Q: What are the two sequences?

A: The target is profilin, an actin-binding protein, from Salmonidae: MFSPHQQGMALPSLQHYVDRLMFEGQCADCALVNVSTRRVMAATPGGSLEHLTRREIRRILARKREAIQTQGVSLGGLRCALVRDNMVTPGERSMDLRTKHRPSRGVAVRRTRHLLLVLLGNRGISSGFLNHKAYQMAACLRNAGSSQLA

The starting design is a 66-residue minibinder: MIEKFEKFSKKQKRIFLNSFLNFAEEVSELKGRELSEEEIEEAFEFFTKLFFGEQDISFEEFLKSI

This is the structural model for those sequences.
Amino acid sequence: MFSPHQQGMALPSLQHYVDRLMFEGQCADCALVNVSTRRVMAATPGGSLEHLTRREIRRILARKREAIQTQGVSLGGLRCALVRDNMVTPGERSMDLRTKHRPSRGVAVRRTRHLLLVLLGNRGISSGFLNHKAYQMAACLRNAGSSQLA
Amino acid sequence: MIEKFEKFSKKQKRIFLNSFLNFAEEVSELKGRELSEEEIEEAFEFFTKLFFGEQDISFEEFLKSI
């Protein structure tokens, strides 16, 4: 559905990108966050990630990573263990996490210039799949341009 | 189109239909009017192609066409 050959196909709103991802059925939840305002711009209705707080987002985006390593990460109230942190790595801008509450689920975080993407996987979905899906979604959003950002 | 839709799960159908209803509302807002039944059908055909990455025209071109 979201192939690299279709990266130039803009959807009319950010919510439609979330809807397309959720339609595929591999994710339990998804949110798109404006990096500048730290507010959720689109999310899976009724999911935990629509309740992401500015404090949670600020911690994810912080240049200094010590707080995440020592104090853990919460996303929409979901406590998460850090698996891999490349948020300050040029060309990567991503994190892999897992929820601590059982059954544990993967979480992928990826940053574009204007948006932070947060994906929560269904049970049994691999970290590699979520990471790749976030990468594909980021590429689609970059091709859609800044006209969809407030 | 009905045949594709029938193959989707209940959850997929709900996601798609809610997404379309939001799309139709966006179109109505941008045009400053309610859409006719014919325009709703045209919007559905366009949105279906857009959602699955098969559209022939851009969203702006679609808006100008109605």

Q: Where do they meet?

A: The binder's second and third helices lie against a helical stretch of the target bearing His16, Asp19, Arg20 and Phe23, and the neighboring loop from Met9 to Ser13. All structures and binding changes here are computed, not measured.

Q: What happens when the binder takes phenylalanine 8 to tyrosine and phenylalanine 47 to tyrosine?

A: The pair is predicted to strengthen binding, and this design becomes the parent sequence. Tyr8, in a loop, still rests on target Phe23. In the third helix, Tyr47 keeps its packing on target His16 and adds a hydrogen bond to it. That use of the new hydroxyl may help, though neither substitution appears alone.

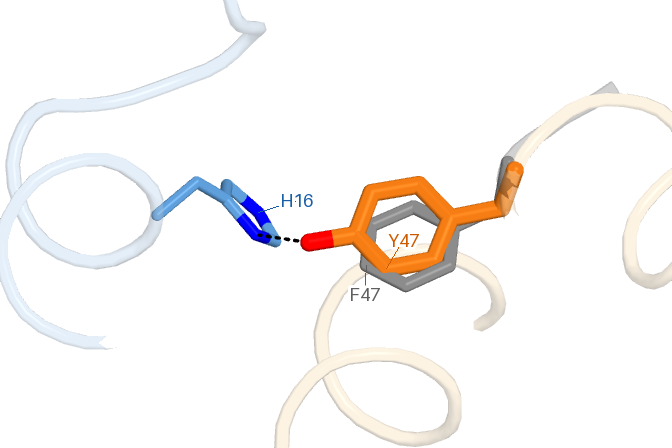
Phenylalanine 47 to tyrosine beside target His16, with the old side chain gray, the new one orange and target residues blue. The close-ups each come from a single predicted structure, whose polar contacts are dashed; the description keeps to bonds found in a majority of the models.

Q: What about glutamate 26 to leucine, leucine 50 to valine and phenylalanine 59 to methionine?

A: The modelled interface deteriorates, so the parent sequence stays. Leu26, in the second helix, cannot make glutamate's hydrogen bonds to target Ser13 and His16. Val50 in the third helix and Met59 in the fourth both lose packing on target Pro12.

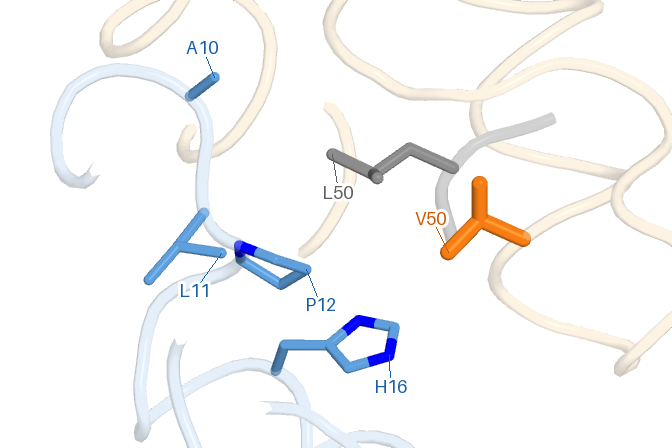
Leucine 50 to valine, with target Leu11, Pro12 and His16.

Q: And isoleucine 15 to glutamine with asparagine 22 to lysine?

A: These second-helix substitutions are computed to be strongly unfavorable. Ile15 packs against target Asp19, Met22 and Phe23, whereas Gln15 only grazes Phe23. Lys22 gains a salt bridge to target Asp19, but the binder shifts, and the contacts leave the cause unsettled.

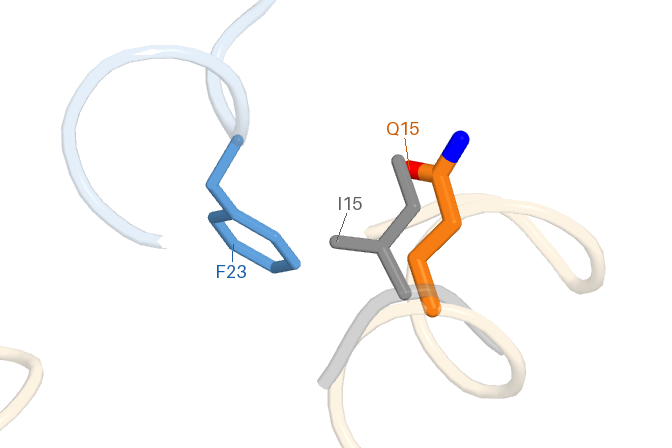
Isoleucine 15 to glutamine near target Phe23, with the old binder laid onto the new pose.

Q: How do isoleucine 15 to asparagine, tyrosine 47 to aspartate and leucine 50 to tryptophan fare?

A: They are predicted to weaken binding greatly. The binder adopts a different pose, with Asn15 off the target, Asp47 bonding to target His16 and Arg20, and Trp50 against target Tyr17, Arg20, Met137 and Cys140. New contacts need not mean a better overall fit.

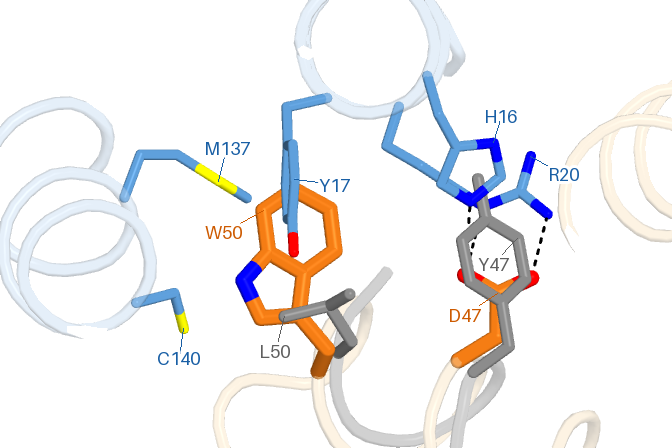
Leucine 50 to tryptophan and tyrosine 47 to aspartate near target His16, Tyr17 and Arg20, with the old binder laid onto the new pose.

Q: Suppose the substitutions are serine 19 to alanine, phenylalanine 52 to arginine and glutamine 55 to histidine?

A: The modelled interface deteriorates sharply, and the pose shifts. Ala19, in the second helix, lacks the hydroxyl that bonds to target His16 and Asp19. Arg52, in the third, gives up packing on target Met1 and Phe23, while loop residue His55 leaves target Met9.

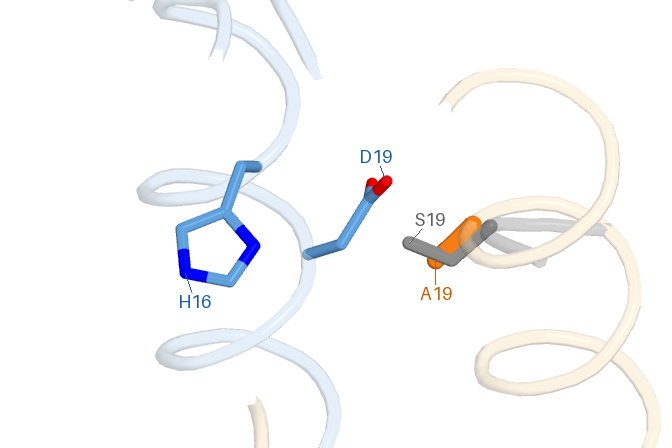
Serine 19 to alanine, with target His16 and Asp19.

Q: What of isoleucine 15 to arginine, phenylalanine 52 to serine and phenylalanine 59 to asparagine?

A: The combination is predicted to be deleterious. Arg15 still lies on target Met22 and Phe23, but little Ser52 loses contact, and Asn59 trades packing on target Pro12 for a hydrogen bond to the Leu11 backbone. The shifted binder's new packing on the target loop apparently cannot compensate.

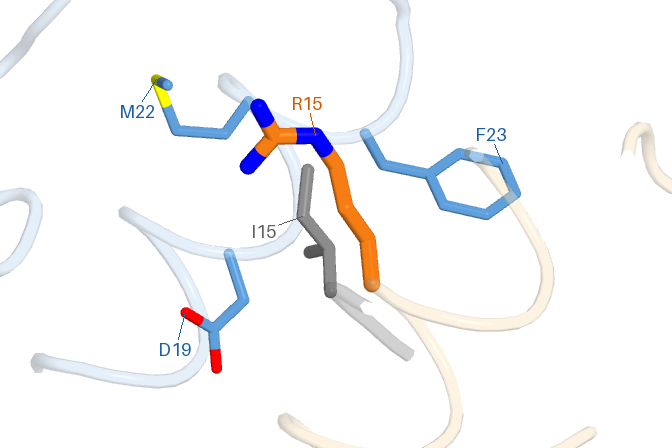
Isoleucine 15 to arginine, with target Asp19, Met22 and Phe23.

Q: And tyrosine 47 to histidine, phenylalanine 52 to valine and glycine 53 to glutamate?

A: This design is computed to be highly unfavorable. The smaller His47 and Val52 hardly reach target His16 and Phe23, respectively, and loop residue Glu53 finds no partner. As the pose shifts, binder Phe51 loses its backbone hydrogen bond to target Arg20.

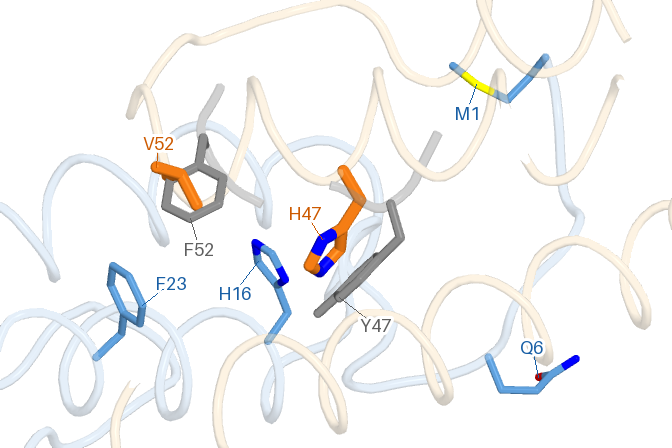
Phenylalanine 52 to valine and tyrosine 47 to histidine, with target His16 and Phe23.

Q: What comes of leucine 50 to glutamate with glutamine 55 to histidine?

A: Predicted binding weakens considerably. The binder settles in another pose, where neither new residue holds the target. A charged carboxylate is probably a poor replacement for leucine against nonpolar target Leu11 and Pro12, although His55 also loses target Met9.

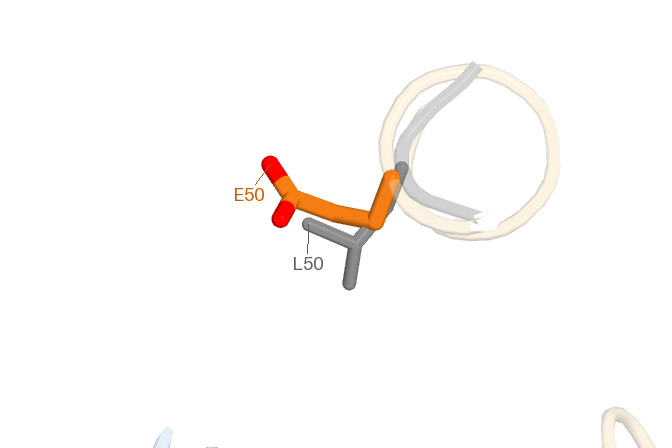
Leucine 50 to glutamate, with the old binder laid onto the new pose and no target residue near enough to draw.

Q: How about phenylalanine 23 to isoleucine, leucine 50 to methionine and phenylalanine 51 to aspartate?

A: These are predicted to be severely deleterious, and no reliable pose emerges. In the parent sequence, binder Phe23 covers target Pro12, and binder Phe51 spans target Met1, Asp19, Arg20 and Phe23. Losing both rings plausibly removes much of the buried surface.

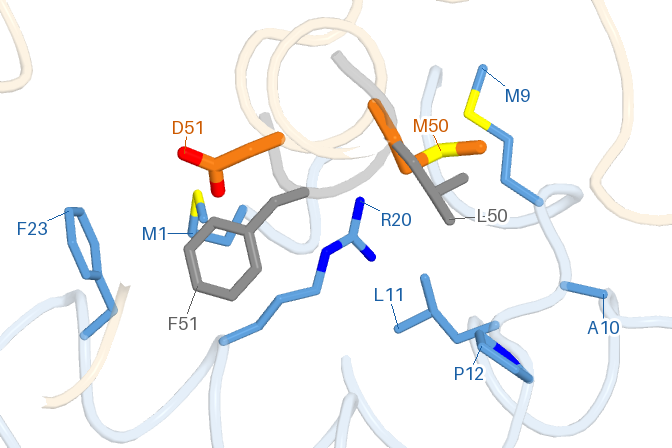
Phenylalanine 51 to aspartate and leucine 50 to methionine, laid onto the earlier pose near target Pro12, Arg20 and Phe23.

Q: And phenylalanine 16 to asparagine with serine 19 to alanine?

A: The modelled interface deteriorates badly, leaving the binder's placement uncertain. The second helix loses a ring that packs on target Phe23 and a hydroxyl that bonds to target His16 and Asp19. Either loss could matter.

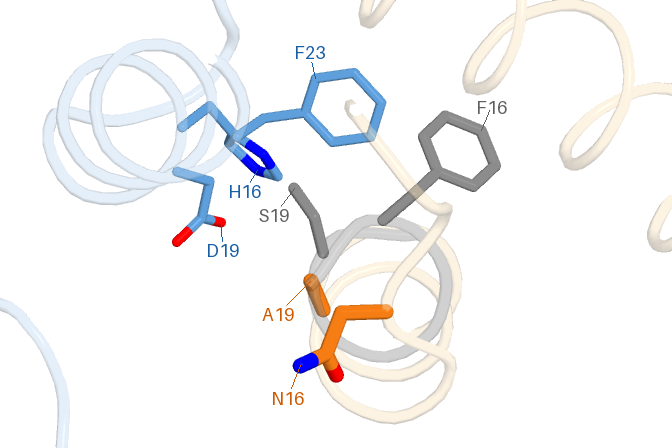
Serine 19 to alanine and phenylalanine 16 to asparagine, laid onto the earlier pose near target His16, Asp19 and Phe23.

Q: What do phenylalanine 23 to methionine and glutamine 55 to methionine do?

A: They are predicted to weaken binding substantially. Binder Met23 moves from target Pro12 to Met9, which binder Met55 no longer holds. In the shifted pose, binder Phe59 also leaves that proline, suggesting that a flexible chain secures it less well than a flat ring.

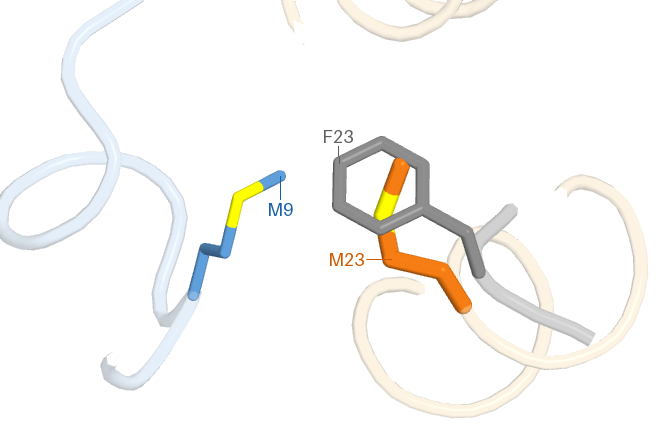
Phenylalanine 23 to methionine near target Met9, with the old binder laid onto the new pose.

Q: What about leucine 50 to aspartate and glutamine 55 to isoleucine?

A: The pair is computed to be very unfavorable, with no dependable pose. Like glutamate, aspartate would put a charge beside target Leu11 and Pro12, though Ile55 also replaces a residue that packs on target Met9.

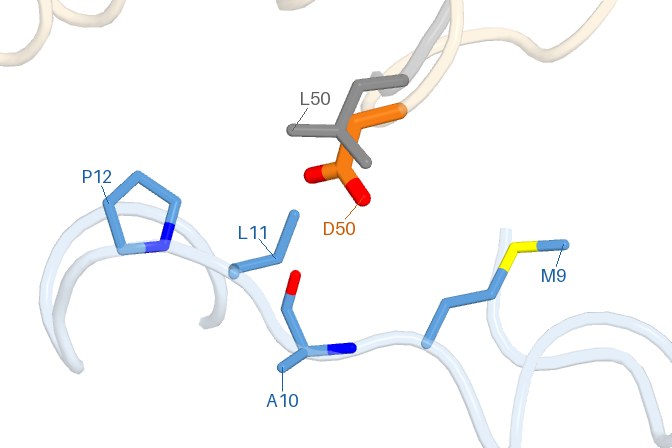
Leucine 50 to aspartate, laid onto the earlier pose beside target Met9, Leu11 and Pro12.

Q: And isoleucine 15 to phenylalanine, glutamate 26 to glutamine and leucine 50 to isoleucine?

A: Predicted binding is far weaker, and the binder cannot be placed with confidence. The substitutions add bulk near target Met22, remove a charge near target His16 and alter branching near target Leu11. Without a pose, contacts cannot explain the result.

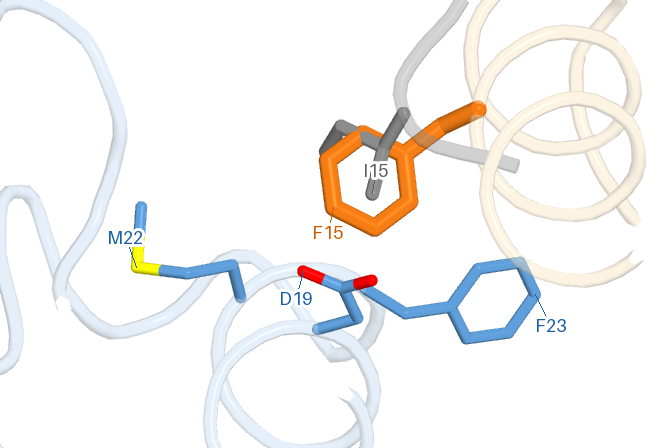
Isoleucine 15 to phenylalanine, with target Asp19, Met22 and Phe23.

Q: How does the design with tyrosine 8 to leucine, glycine 53 to proline and phenylalanine 59 to tyrosine fare?

A: It is predicted to be strongly deleterious, with an uncertain pose. Leu8 removes a ring from target Phe23, Pro53 may strain the binder's loop, and Tyr59 adds a hydroxyl near target Pro12. Their effects cannot be separated.

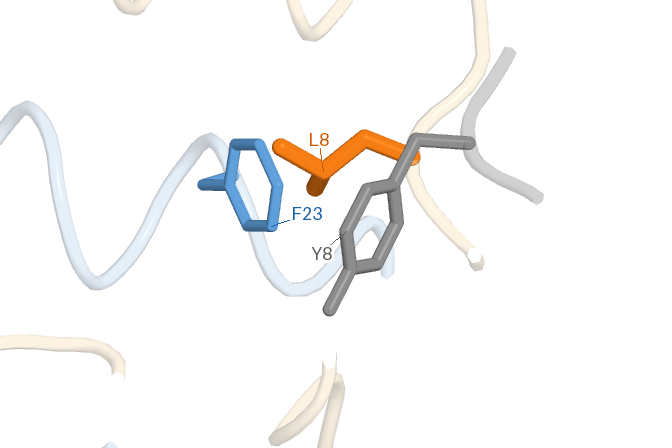
Tyrosine 8 to leucine, laid onto the earlier pose beside target Phe23.

Q: What happens with arginine 33 to lysine and leucine 50 to tryptophan?

A: The modelled interface improves, making this the parent sequence. Loop position 33 has no lasting target contact either way. Where leucine meets target Leu11 and Pro12, Trp50 spreads across Leu11, His16, Tyr17 and Arg20, with a backbone hydrogen bond to Arg20, though binder Phe51 loses its own. The broad indole may fill this surface better. Its earlier, unfavorable appearance alongside Asn15 and Asp47 suggests that context matters.

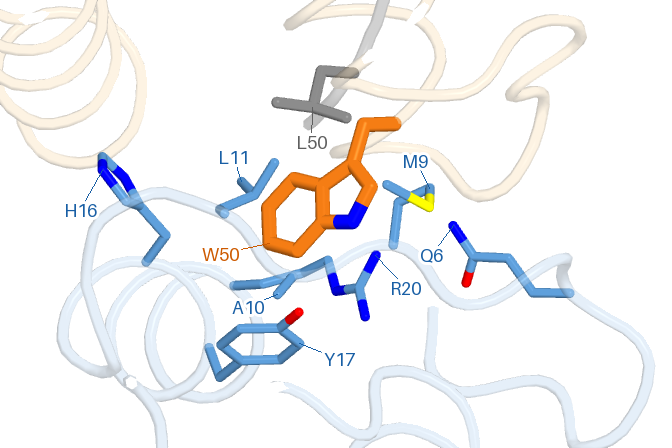
Leucine 50 to tryptophan, with target Leu11, His16, Tyr17 and Arg20.

Q: And isoleucine 15 to asparagine, glutamate 25 to lysine and glutamate 60 to lysine?

A: Together they are predicted to be beneficial, and all carry forward into the parent sequence. Asn15 abandons isoleucine's packing, Lys25 in the second helix has no steady partner, and Lys60 in the fourth just brushes target Met9, so their own contacts do not explain the gain. The pose shifts, however, letting binder Tyr8 hydrogen-bond to target Glu24 and restoring the bond between binder Phe51 and target Arg20.

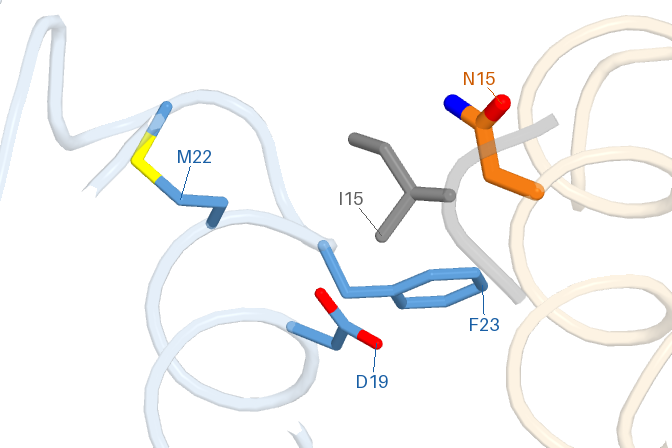
Isoleucine 15 to asparagine, with target Asp19, Met22 and Phe23.

Q: What about phenylalanine 46 to leucine and phenylalanine 59 to glutamate?

A: These are predicted to weaken binding. Position 46, in the third helix, stays off the target. Glu59 swaps packing on target Leu11 and Pro12 for contact with Ala10 and a backbone hydrogen bond to Ala144. The bonds from binder Tyr8 to target Glu24 and binder Phe51 to target Arg20 disappear.

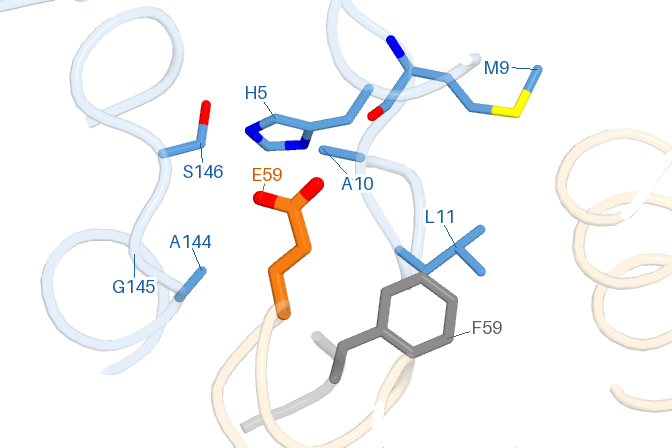
Phenylalanine 59 to glutamate, with target Ala10, Leu11 and Ala144.

Q: And tryptophan 50 to methionine, isoleucine 57 to glutamate and lysine 60 to glutamate?

A: The modelled interface deteriorates greatly. Met50 packs only on target Pro12, surrendering tryptophan's wide coverage and the backbone bond to target Arg20. Loop residue Glu57 makes no steady contact and Glu60 merely skims target Ala10, though their added negative charge could also matter.

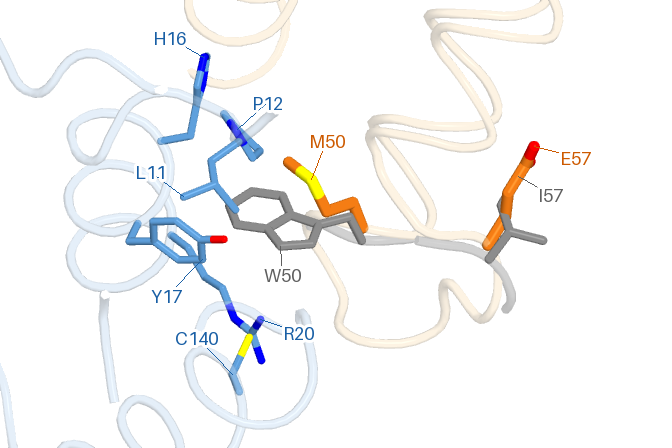
Tryptophan 50 to methionine and isoleucine 57 to glutamate, with target Pro12, His16, Tyr17 and Arg20.

Q: Which design is best overall?

A: The one carrying Tyr8, Asn15, Lys25, Lys33, Tyr47, Trp50 and Lys60. It has a confidently modelled interface and is predicted to bind far better than the start: MIEKFEKYSKKQKRNFLNSFLNFAKEVSELKGKELSEEEIEEAFEFYTKWFFGEQDISFKEFLKSI

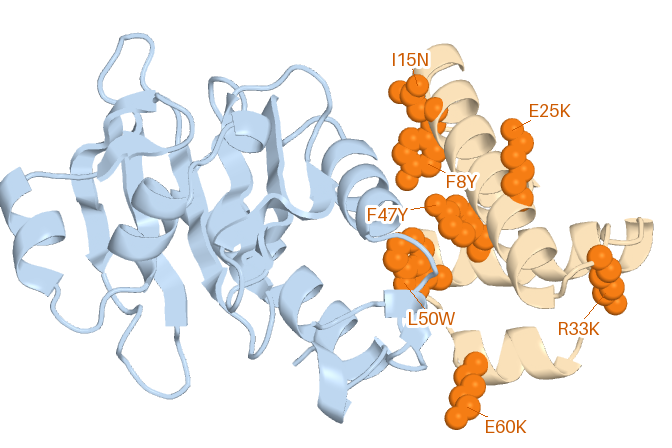
The final complex, with the target pale blue, the binder pale orange and side chains that differ from the start as orange spheres.

Q: What does this target want from a binder?

A: The predictions favor broad aromatic packing with a few hydrogen bonds, although the substitutions all come in groups, so individual roles are inferred. Binder Trp50 covers target Leu11, His16, Tyr17 and Arg20. Binder Tyr8, Phe51 and Phe52 gather around target Phe23, while binder Phe23, Leu30 and Phe59 cover target Pro12.

The favored polar contacts join binder Tyr47 and Glu26 to target His16, binder Ser19 to target Asp19, binder Tyr8 to target Glu24 and binder Gln12 to the target Phe23 backbone. The backbone at binder positions 50 and 51 bonds to target Arg20. Position 15 need not be hydrophobic.

The predictions argue against acidic residues at binder positions 47, 50, 51 and 59, against removing the rings at 16, 23 and 52, and against trading broad packing for a lone salt bridge or hydrogen bond.